# Mutating a minibinder against ribosome-recycling factor

The target is ribosome-recycling factor from the Patescibacteria group, possibly a single domain of it.

Target sequence: MNVVKNNQVVFDKAIDFLKQDISSLRTGRATPALVEDIVVEAYGGKQPLKAVASISVADAKTINVDPWDKGLSQAVESAIRNSDLGINPVNDGKLIRLPLPELNAERRQELIKVLHKKLEHARITLRKIREDVRTEIDKLEKAKEISEDEKFNEQDELEKLVKEYNDQVKEIGEEKEKEITTI

Starting binder: SEREESEELGELMDEIARRAEEVYEEDPEEVKLLSILFEFVYSYYLLRKEPTEENREEFKELYEKVSTPEYEKYKDTVEEIEERAKKYLNQ

Predicted starting complex, target first:
């Protein structure tokens, strides 16, 4: 039985948690969620922006809004401008572009400190999983369910797997830090 | 023996990980030191198993990080691992 392979899903869950955890860091990155619930006056009533327009991300700092009814363009622009998000819409004749405001340097450094704490939490989680798997391997060998040779082979496979996941944490952290520092 | 060293290194890495978990909330600077120390010991574990250029470069990079004054209290561990690693670094 391959104990290390059977536990790979636990390592995968730790990485998935890290990715979700750092996605909550507000970076000022463009997402449709930032604007989709802005209230627009349309058709004699109040509608959320997502109900009257296609919302897409043009790049890290820009959201595109394309009203399904072009007669709503001014209402959409006014709703966004009045929304207190600090967004000044730009209409280029085809769609409405929403440039996002910049993060200041102080906020950026705060986000980096929080990121590094979350990365350390992920590393500790991976090491705890490693310890649990090592304990499982040792128990199986002591119970004679695996041989001493199988124990050492499983331990070597575990250390290779841990390295792969530690490398993923490093890469995820570098990508997020780059995102923070280039916005 | 090779197996005795594997057991010794595994136990050392376990000890480092437990200390980091113990102080995680109370001493984030110590957690950072222990995290890098773990990676340093780990890079030696892998280097002795597969003395590739990639593994030599990773060991050397981590050795530089653990050779700073912050690691004085771990100096005996750092020096012993570096001494053992020397025979794998001369390629």
């Amino acid at each position: 039985m391959n104990v290390v392979k059977n536990n790979q899903v636990v390592f995968d869950k730790a990485i998935d948690f890290l990715k979700q955890d750092i996605s909550s860091l507000r970076t000022g990155r463009a997402t449709p969620a930032l604007v989709e619930d802005i209230v627009v006056e349309a058709y004699g009533g109040k509608q959320p922006l997502k109900a009257v327009a296609s919302i897409s991300v043009a790049d890290a700092k820009t959201i595109n809004v394309d009203p399904w009814d072009k007669g709503l363009s001014q209402a959409v622009e006014s709703a966004i401008r009045n929304s207190d998000l600090g967004i000044n819409p730009v209409n280029d004749g085809k769609l409405i572009r929403l440039p996002l405001p910049e993060l200041n340097a102080e906020r950026r450094q705060e986000l980096i400190k929080v990121l590094h704490k979350k990365l350390e939490h992920a590393r500790i989680t991976l090491r705890k999983i490693r310890e649990d798997v090592r304990t499982e391997i040792d128990k199986l060998e002591k119970a004679k369910e695996i041989s001493e040779d199988e124990k050492f082979n499983e331990q070597d496979e575990l250390e290779k797997l841990v390295k792969e996941y530690n490398d993923q944490v490093k890469e995820i952290g570098e990508e997020k830090e780059k995102e923070i520092t280039t916005i | 023996s090779e197996r005795e060293e594997s057991e010794e290194l595994g136990e050392l890495m376990d000890e480092i990980a437990r200390r980091a978990e113990e102080v995680y909330e109370e001493d984030p600077e110590e957690v950072k030191l222990l995290s890098i120390l773990f990676e340093f010991v780990y890079s030696y574990y892998l280097l002795r198993k597969e003395p590739t250029e990639e593994n030599r470069e990773e060991f050397k990079e981590l050795y530089e990080k653990v050779s700073t004054p912050e690691y004085e209290k771990y100096k005996d561990t750092v020096e012993e691992i570096e001494e053992r690693a020397k025979k794998y670094l001369n390629q």

All structures and binding effects described here are computed predictions, not measurements.

## The binder's second helix

Round 1. Should we expect K32R to boost binding?

Prediction: No, expect little change. Neither Lys32 nor its arginine replacement makes a lasting contact with the target, so the swap probably has little to act on. The starting design remains the parent, the best design so far, on which each mutation is made.

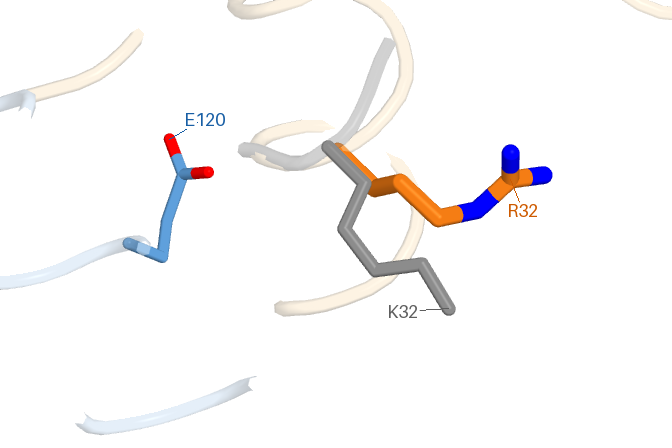
K32R near target Glu120, with the old side chain in gray, the new one in orange and target residues in blue. In every panel, a dashed line is a polar contact in that particular model; the text follows the consensus of the predictions, so the two can differ.

Round 2. Does K49R make this a better binder?

Prediction: No, a worse one. Lys49 lies against target Asp156 and forms a salt bridge with it. Arginine keeps the bridge but leans on target Phe152 instead, while binder Glu7 loses its contact with that ring. The bulkier group may disturb the local packing, and the parent keeps lysine.

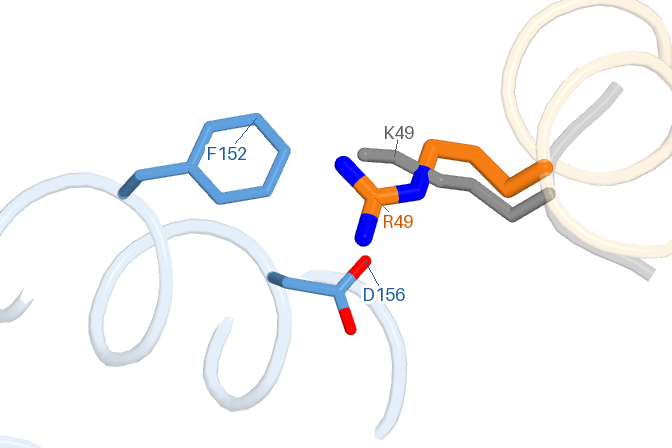
K49R with target Phe152 and Asp156.

## The binder's first helix

Round 3. Does D14E raise, lower or preserve binding?

Prediction: It lowers it sharply. Binder Asp14 forms salt bridges with target Arg130 and Arg134. Glutamate has the same charge and one more carbon, yet the variant has no reliable modelled placement. This suggests that reach matters as well as charge.

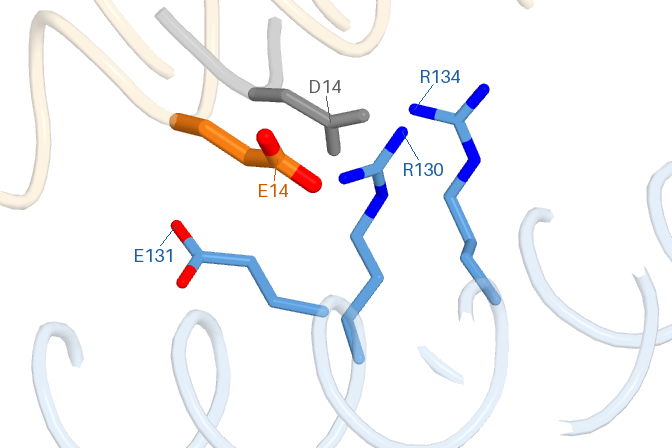
D14E with target Arg130, Glu131 and Arg134.

Round 4. If the binder carried M13D, would its binding get stronger?

Prediction: No, it would weaken greatly. Met13 rests against target Arg130. An acid might seem a natural partner for arginine, but aspartate gives up methionine's long nonpolar surface. That loss is only a possible cause, since the variant's position on the target is uncertain.

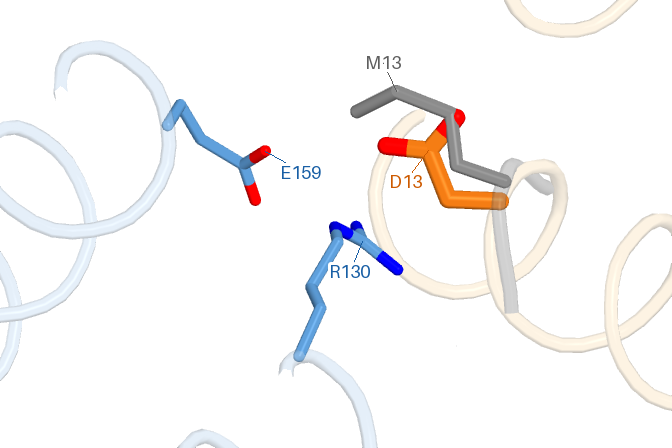
M13D laid onto the parent's pose, with target Arg130 and Glu159.

Round 5. Which label fits G10H: beneficial, detrimental or neutral?

Prediction: Detrimental. Binder Gly10 just grazes target Arg130 and Arg134. A histidine ring may crowd this close approach, though the model gives no dependable pose in which to check.

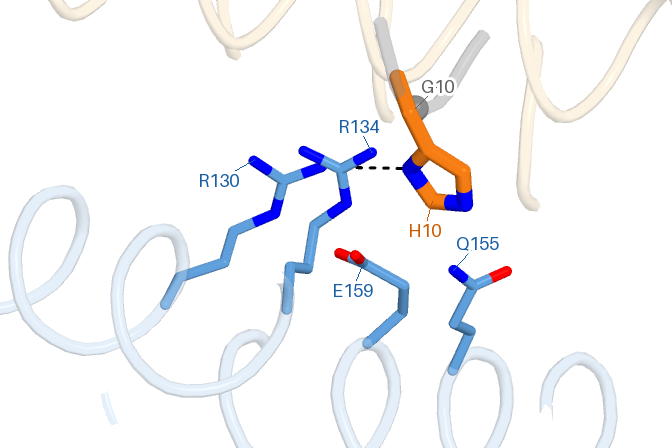
G10H with target Arg130, Arg134, Gln155 and Glu159.

Round 6. Should we expect E7R to boost binding?

Prediction: No, expect a decline. Binder Glu7 pairs with target Lys151 and lies against Phe152. The arginine variant cannot be placed with confidence, but reversing the charge plausibly turns the attraction to Lys151 into repulsion.

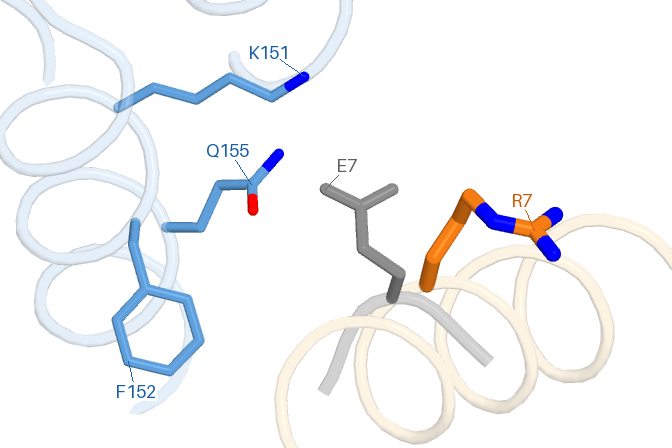
E7R with target Lys151, Phe152 and Gln155.

Round 7. Does A20Y make this a better binder?

Prediction: No, a much worse one. Ala20 lightly brushes target Ile124. No trustworthy pose emerges with tyrosine, whose ring may be too large for the gap. A light contact need not mean spare room.

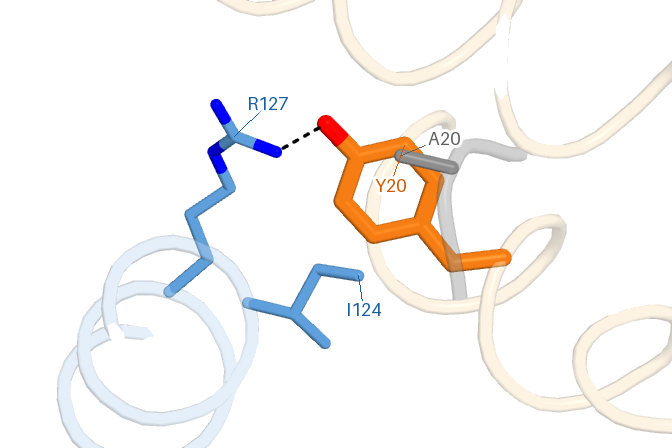
A20Y with target Ile124 and Arg127.

## Around the target's Arg130 and Asp156

Round 8. Does F38L raise, lower or preserve binding?

Prediction: It lowers it substantially. Phe38, on the binder's second helix, sits against target Arg127 and Arg130. An aromatic face can interact favorably with arginine's positive charge, which leucine cannot do. That may explain the drop, but the variant's pose is unresolved.

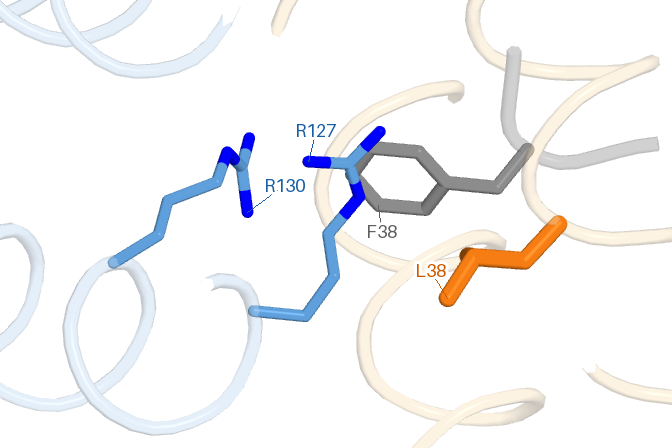
F38L with target Arg127 and Arg130.

Round 9. If the binder carried M13R, would its binding get stronger?

Prediction: No, it would be far weaker. Arginine would put a positive charge where Met13 touches target Arg130, and again no convincing pose results. With both charges faring badly, this position seems to prefer an uncharged side chain.

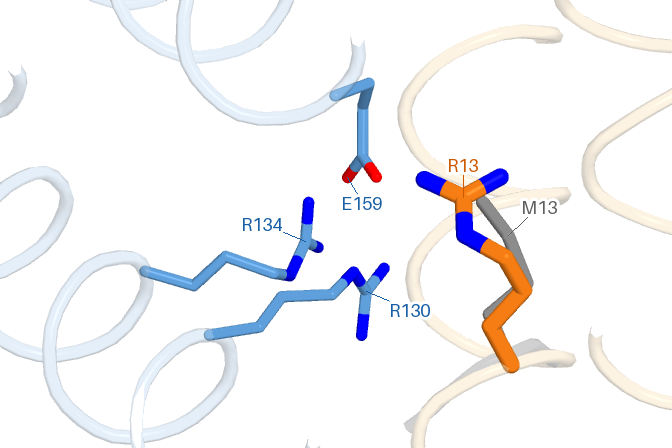
M13R laid onto the parent's pose, with target Arg130, Arg134 and Glu159.

Round 10. Is K49H beneficial, detrimental or neutral?

Prediction: Detrimental. Histidine, shorter than lysine and usually uncharged, still touches target Asp156 but loses the salt bridge. Together with K49R, this suggests the site benefits from both lysine's charge and its slender shape. The starting design is still the parent.

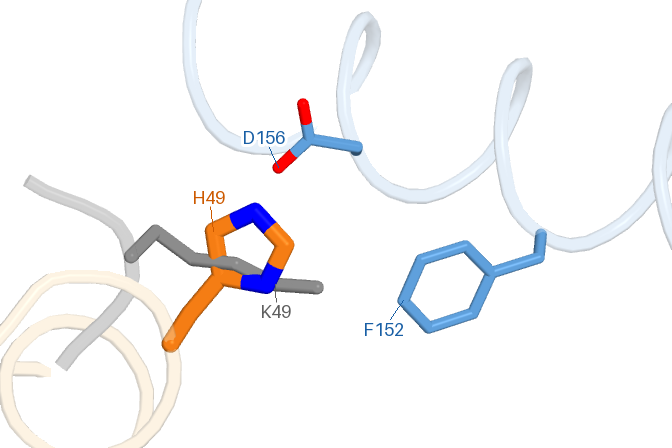
K49H with target Phe152 and Asp156.

## Facing the target's Ile124 and Glu159

Round 11. Should we expect A17N to boost binding?

Prediction: Yes, a large boost is likely. Ala17, on the first helix, rests on target Arg127. Asparagine keeps that contact, adds packing against target Ile124 and hydrogen-bonds to its backbone. Nearby, binder Gly10 gains a backbone hydrogen bond to target Arg134, while binder Asp14 now touches target Glu131 despite their like charges.

The small amide probably helps by adding a bond and a closer fit without much bulk. The A17N design becomes the parent.

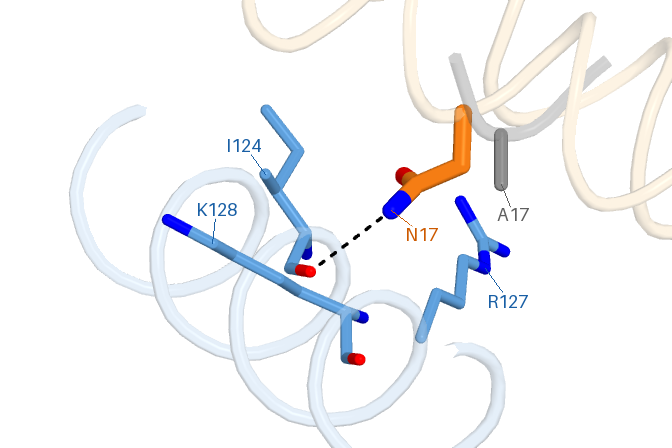
A17N with target Ile124, Arg127 and Lys128.

Round 12. Does Y42H make this a better binder?

Prediction: Yes, it does. In the parent, Tyr42 on the second helix hydrogen-bonds to the backbone of target Glu159 and lies against Glu159 and Lys163. Histidine retains all this, adds a hydrogen bond to the Glu159 side chain and contacts Val162.

Elsewhere, binder Ser6 meets target Phe152, binder Tyr24 meets target Glu120, and Gly10's backbone bond moves from target Arg134 to Arg130. The smaller ring, with its polar nitrogens, may let the helices settle more snugly. The parent now carries A17N and Y42H.

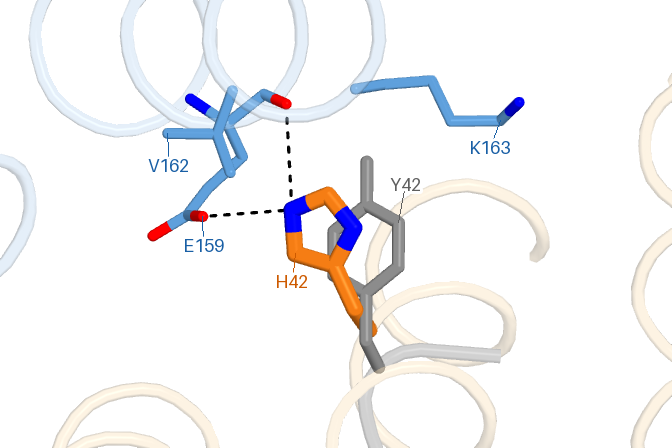
Y42H with target Glu159, Val162 and Lys163.

## Side chains along both helices

Round 13. Does Y45F raise, lower or preserve binding?

Prediction: It roughly preserves it. Removing binder Tyr45's hydroxyl removes a hydrogen bond to target Asp156, but the ring stays against Glu159. Binder Glu39 also loses its bond to target Asn166. These bonds apparently add little, and the parent is unchanged.

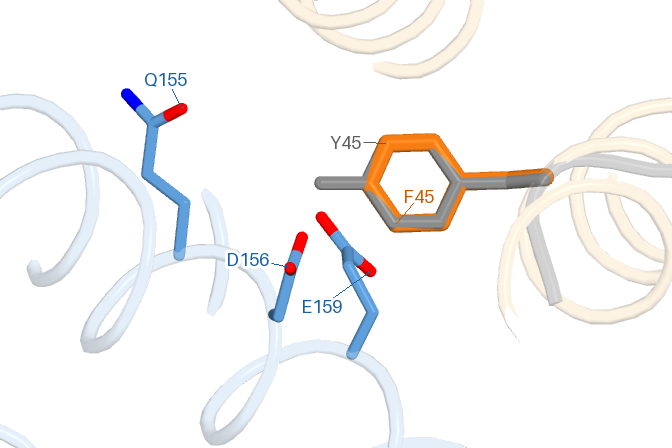
Y45F with target Gln155, Asp156 and Glu159.

Round 14. If the binder carried F38D, would its binding get stronger?

Prediction: No, it would stay about the same. Aspartate still touches target Arg127 and replaces the ring's packing on Arg130 with a salt bridge. Binder Gly10 loses its bond to Arg130, and binder Glu39 its links to target Arg127 and Asn166.

The new bridge may offset these losses. Phenylalanine and aspartate can each engage arginine's charge in a way leucine cannot, although F38L was tried on an earlier parent. Phe38 stays.

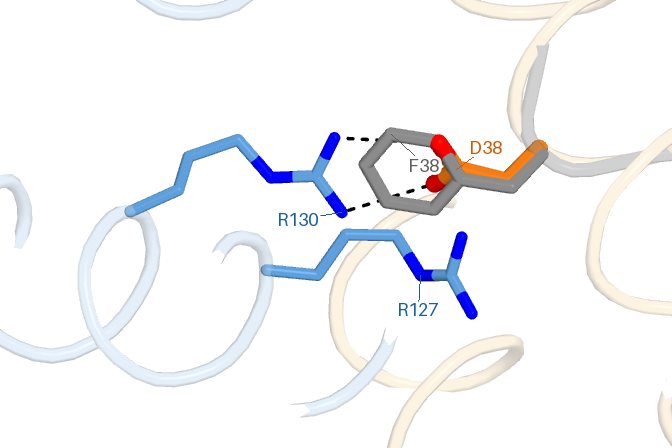
F38D with target Arg127 and Arg130.

Round 15. Which label fits R18N: beneficial, detrimental or neutral?

Prediction: Neutral. Binder Arg18 forms a salt bridge with target Glu131, whereas asparagine only skims Glu131 and Lys128. Binder Gly10 regains its backbone bond to target Arg134. The bridge seems dispensable or compensated for, and the parent keeps arginine.

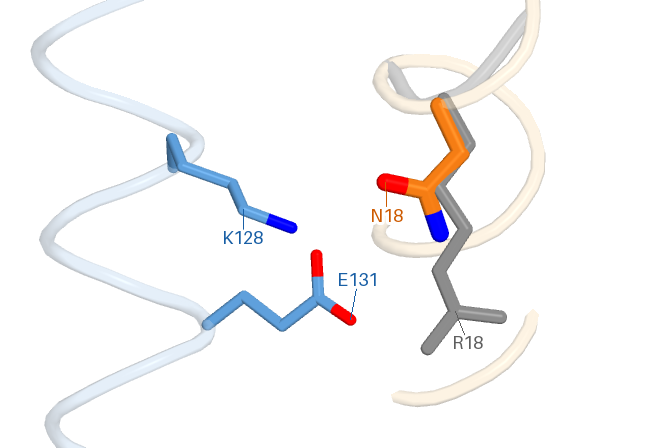
R18N with target Lys128 and Glu131.

Round 16. Should we expect E7D to boost binding?

Prediction: No, expect much the same binding. Like Glu7, aspartate pairs with target Lys151 and touches Phe152. It adds a hydrogen bond to target Gln155 without evident benefit, and is not carried forward. Set beside E7R, this suggests charge matters more than length here.

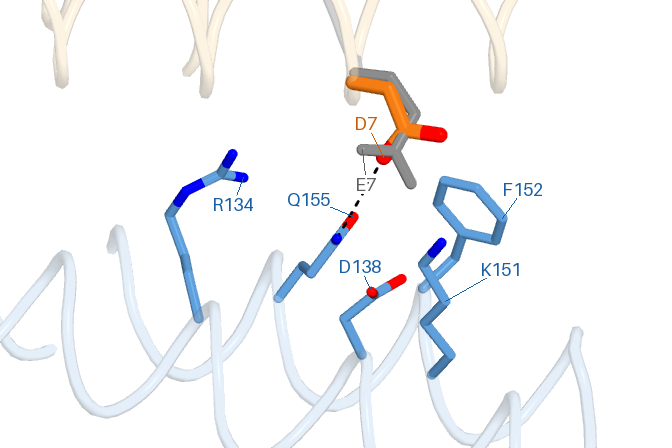
E7D with target Arg134, Asp138, Lys151, Phe152 and Gln155.

## The whole interface

The best design carries A17N and Y42H. It is predicted to bind far better than the starting design, with a confidently modelled interface.

Final binder: SEREESEELGELMDEINRRAEEVYEEDPEEVKLLSILFEFVHSYYLLRKEPTEENREEFKELYEKVSTPEYEKYKDTVEEIEERAKKYLNQ

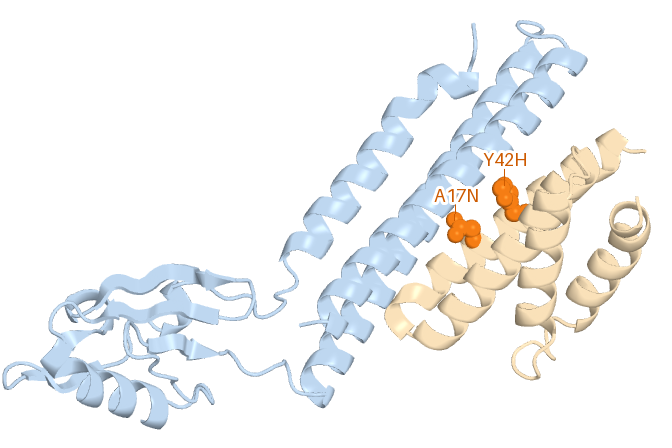
The final complex, with the target in pale blue, the binder in pale orange and the side chains that differ from the start as orange spheres.

The predictions favor compact hydrogen-bonding side chains at two binder positions: asparagine at 17, reaching the backbone of target Ile124, and histidine at 42, engaging target Glu159. Around the target's Arg127, Arg130 and Arg134, they favor uncharged methionine at binder position 13, short acidic aspartate at 14, and phenylalanine or aspartate at 38. Position 7 suits either acid opposite target Lys151, and position 49 suits lysine opposite target Asp156. Binder positions 18, 32 and 45 tolerate the swaps tried.

The predictions argue against bulky rings in place of binder Gly10 or Ala20, either charge at 13, a longer acid at 14, leucine at 38, a positive charge at 7, and arginine or histidine at 49. On this target, keeping a residue's charge or hydrophobic character does not guarantee that predicted binding survives, so each side chain also needs the right shape for its site.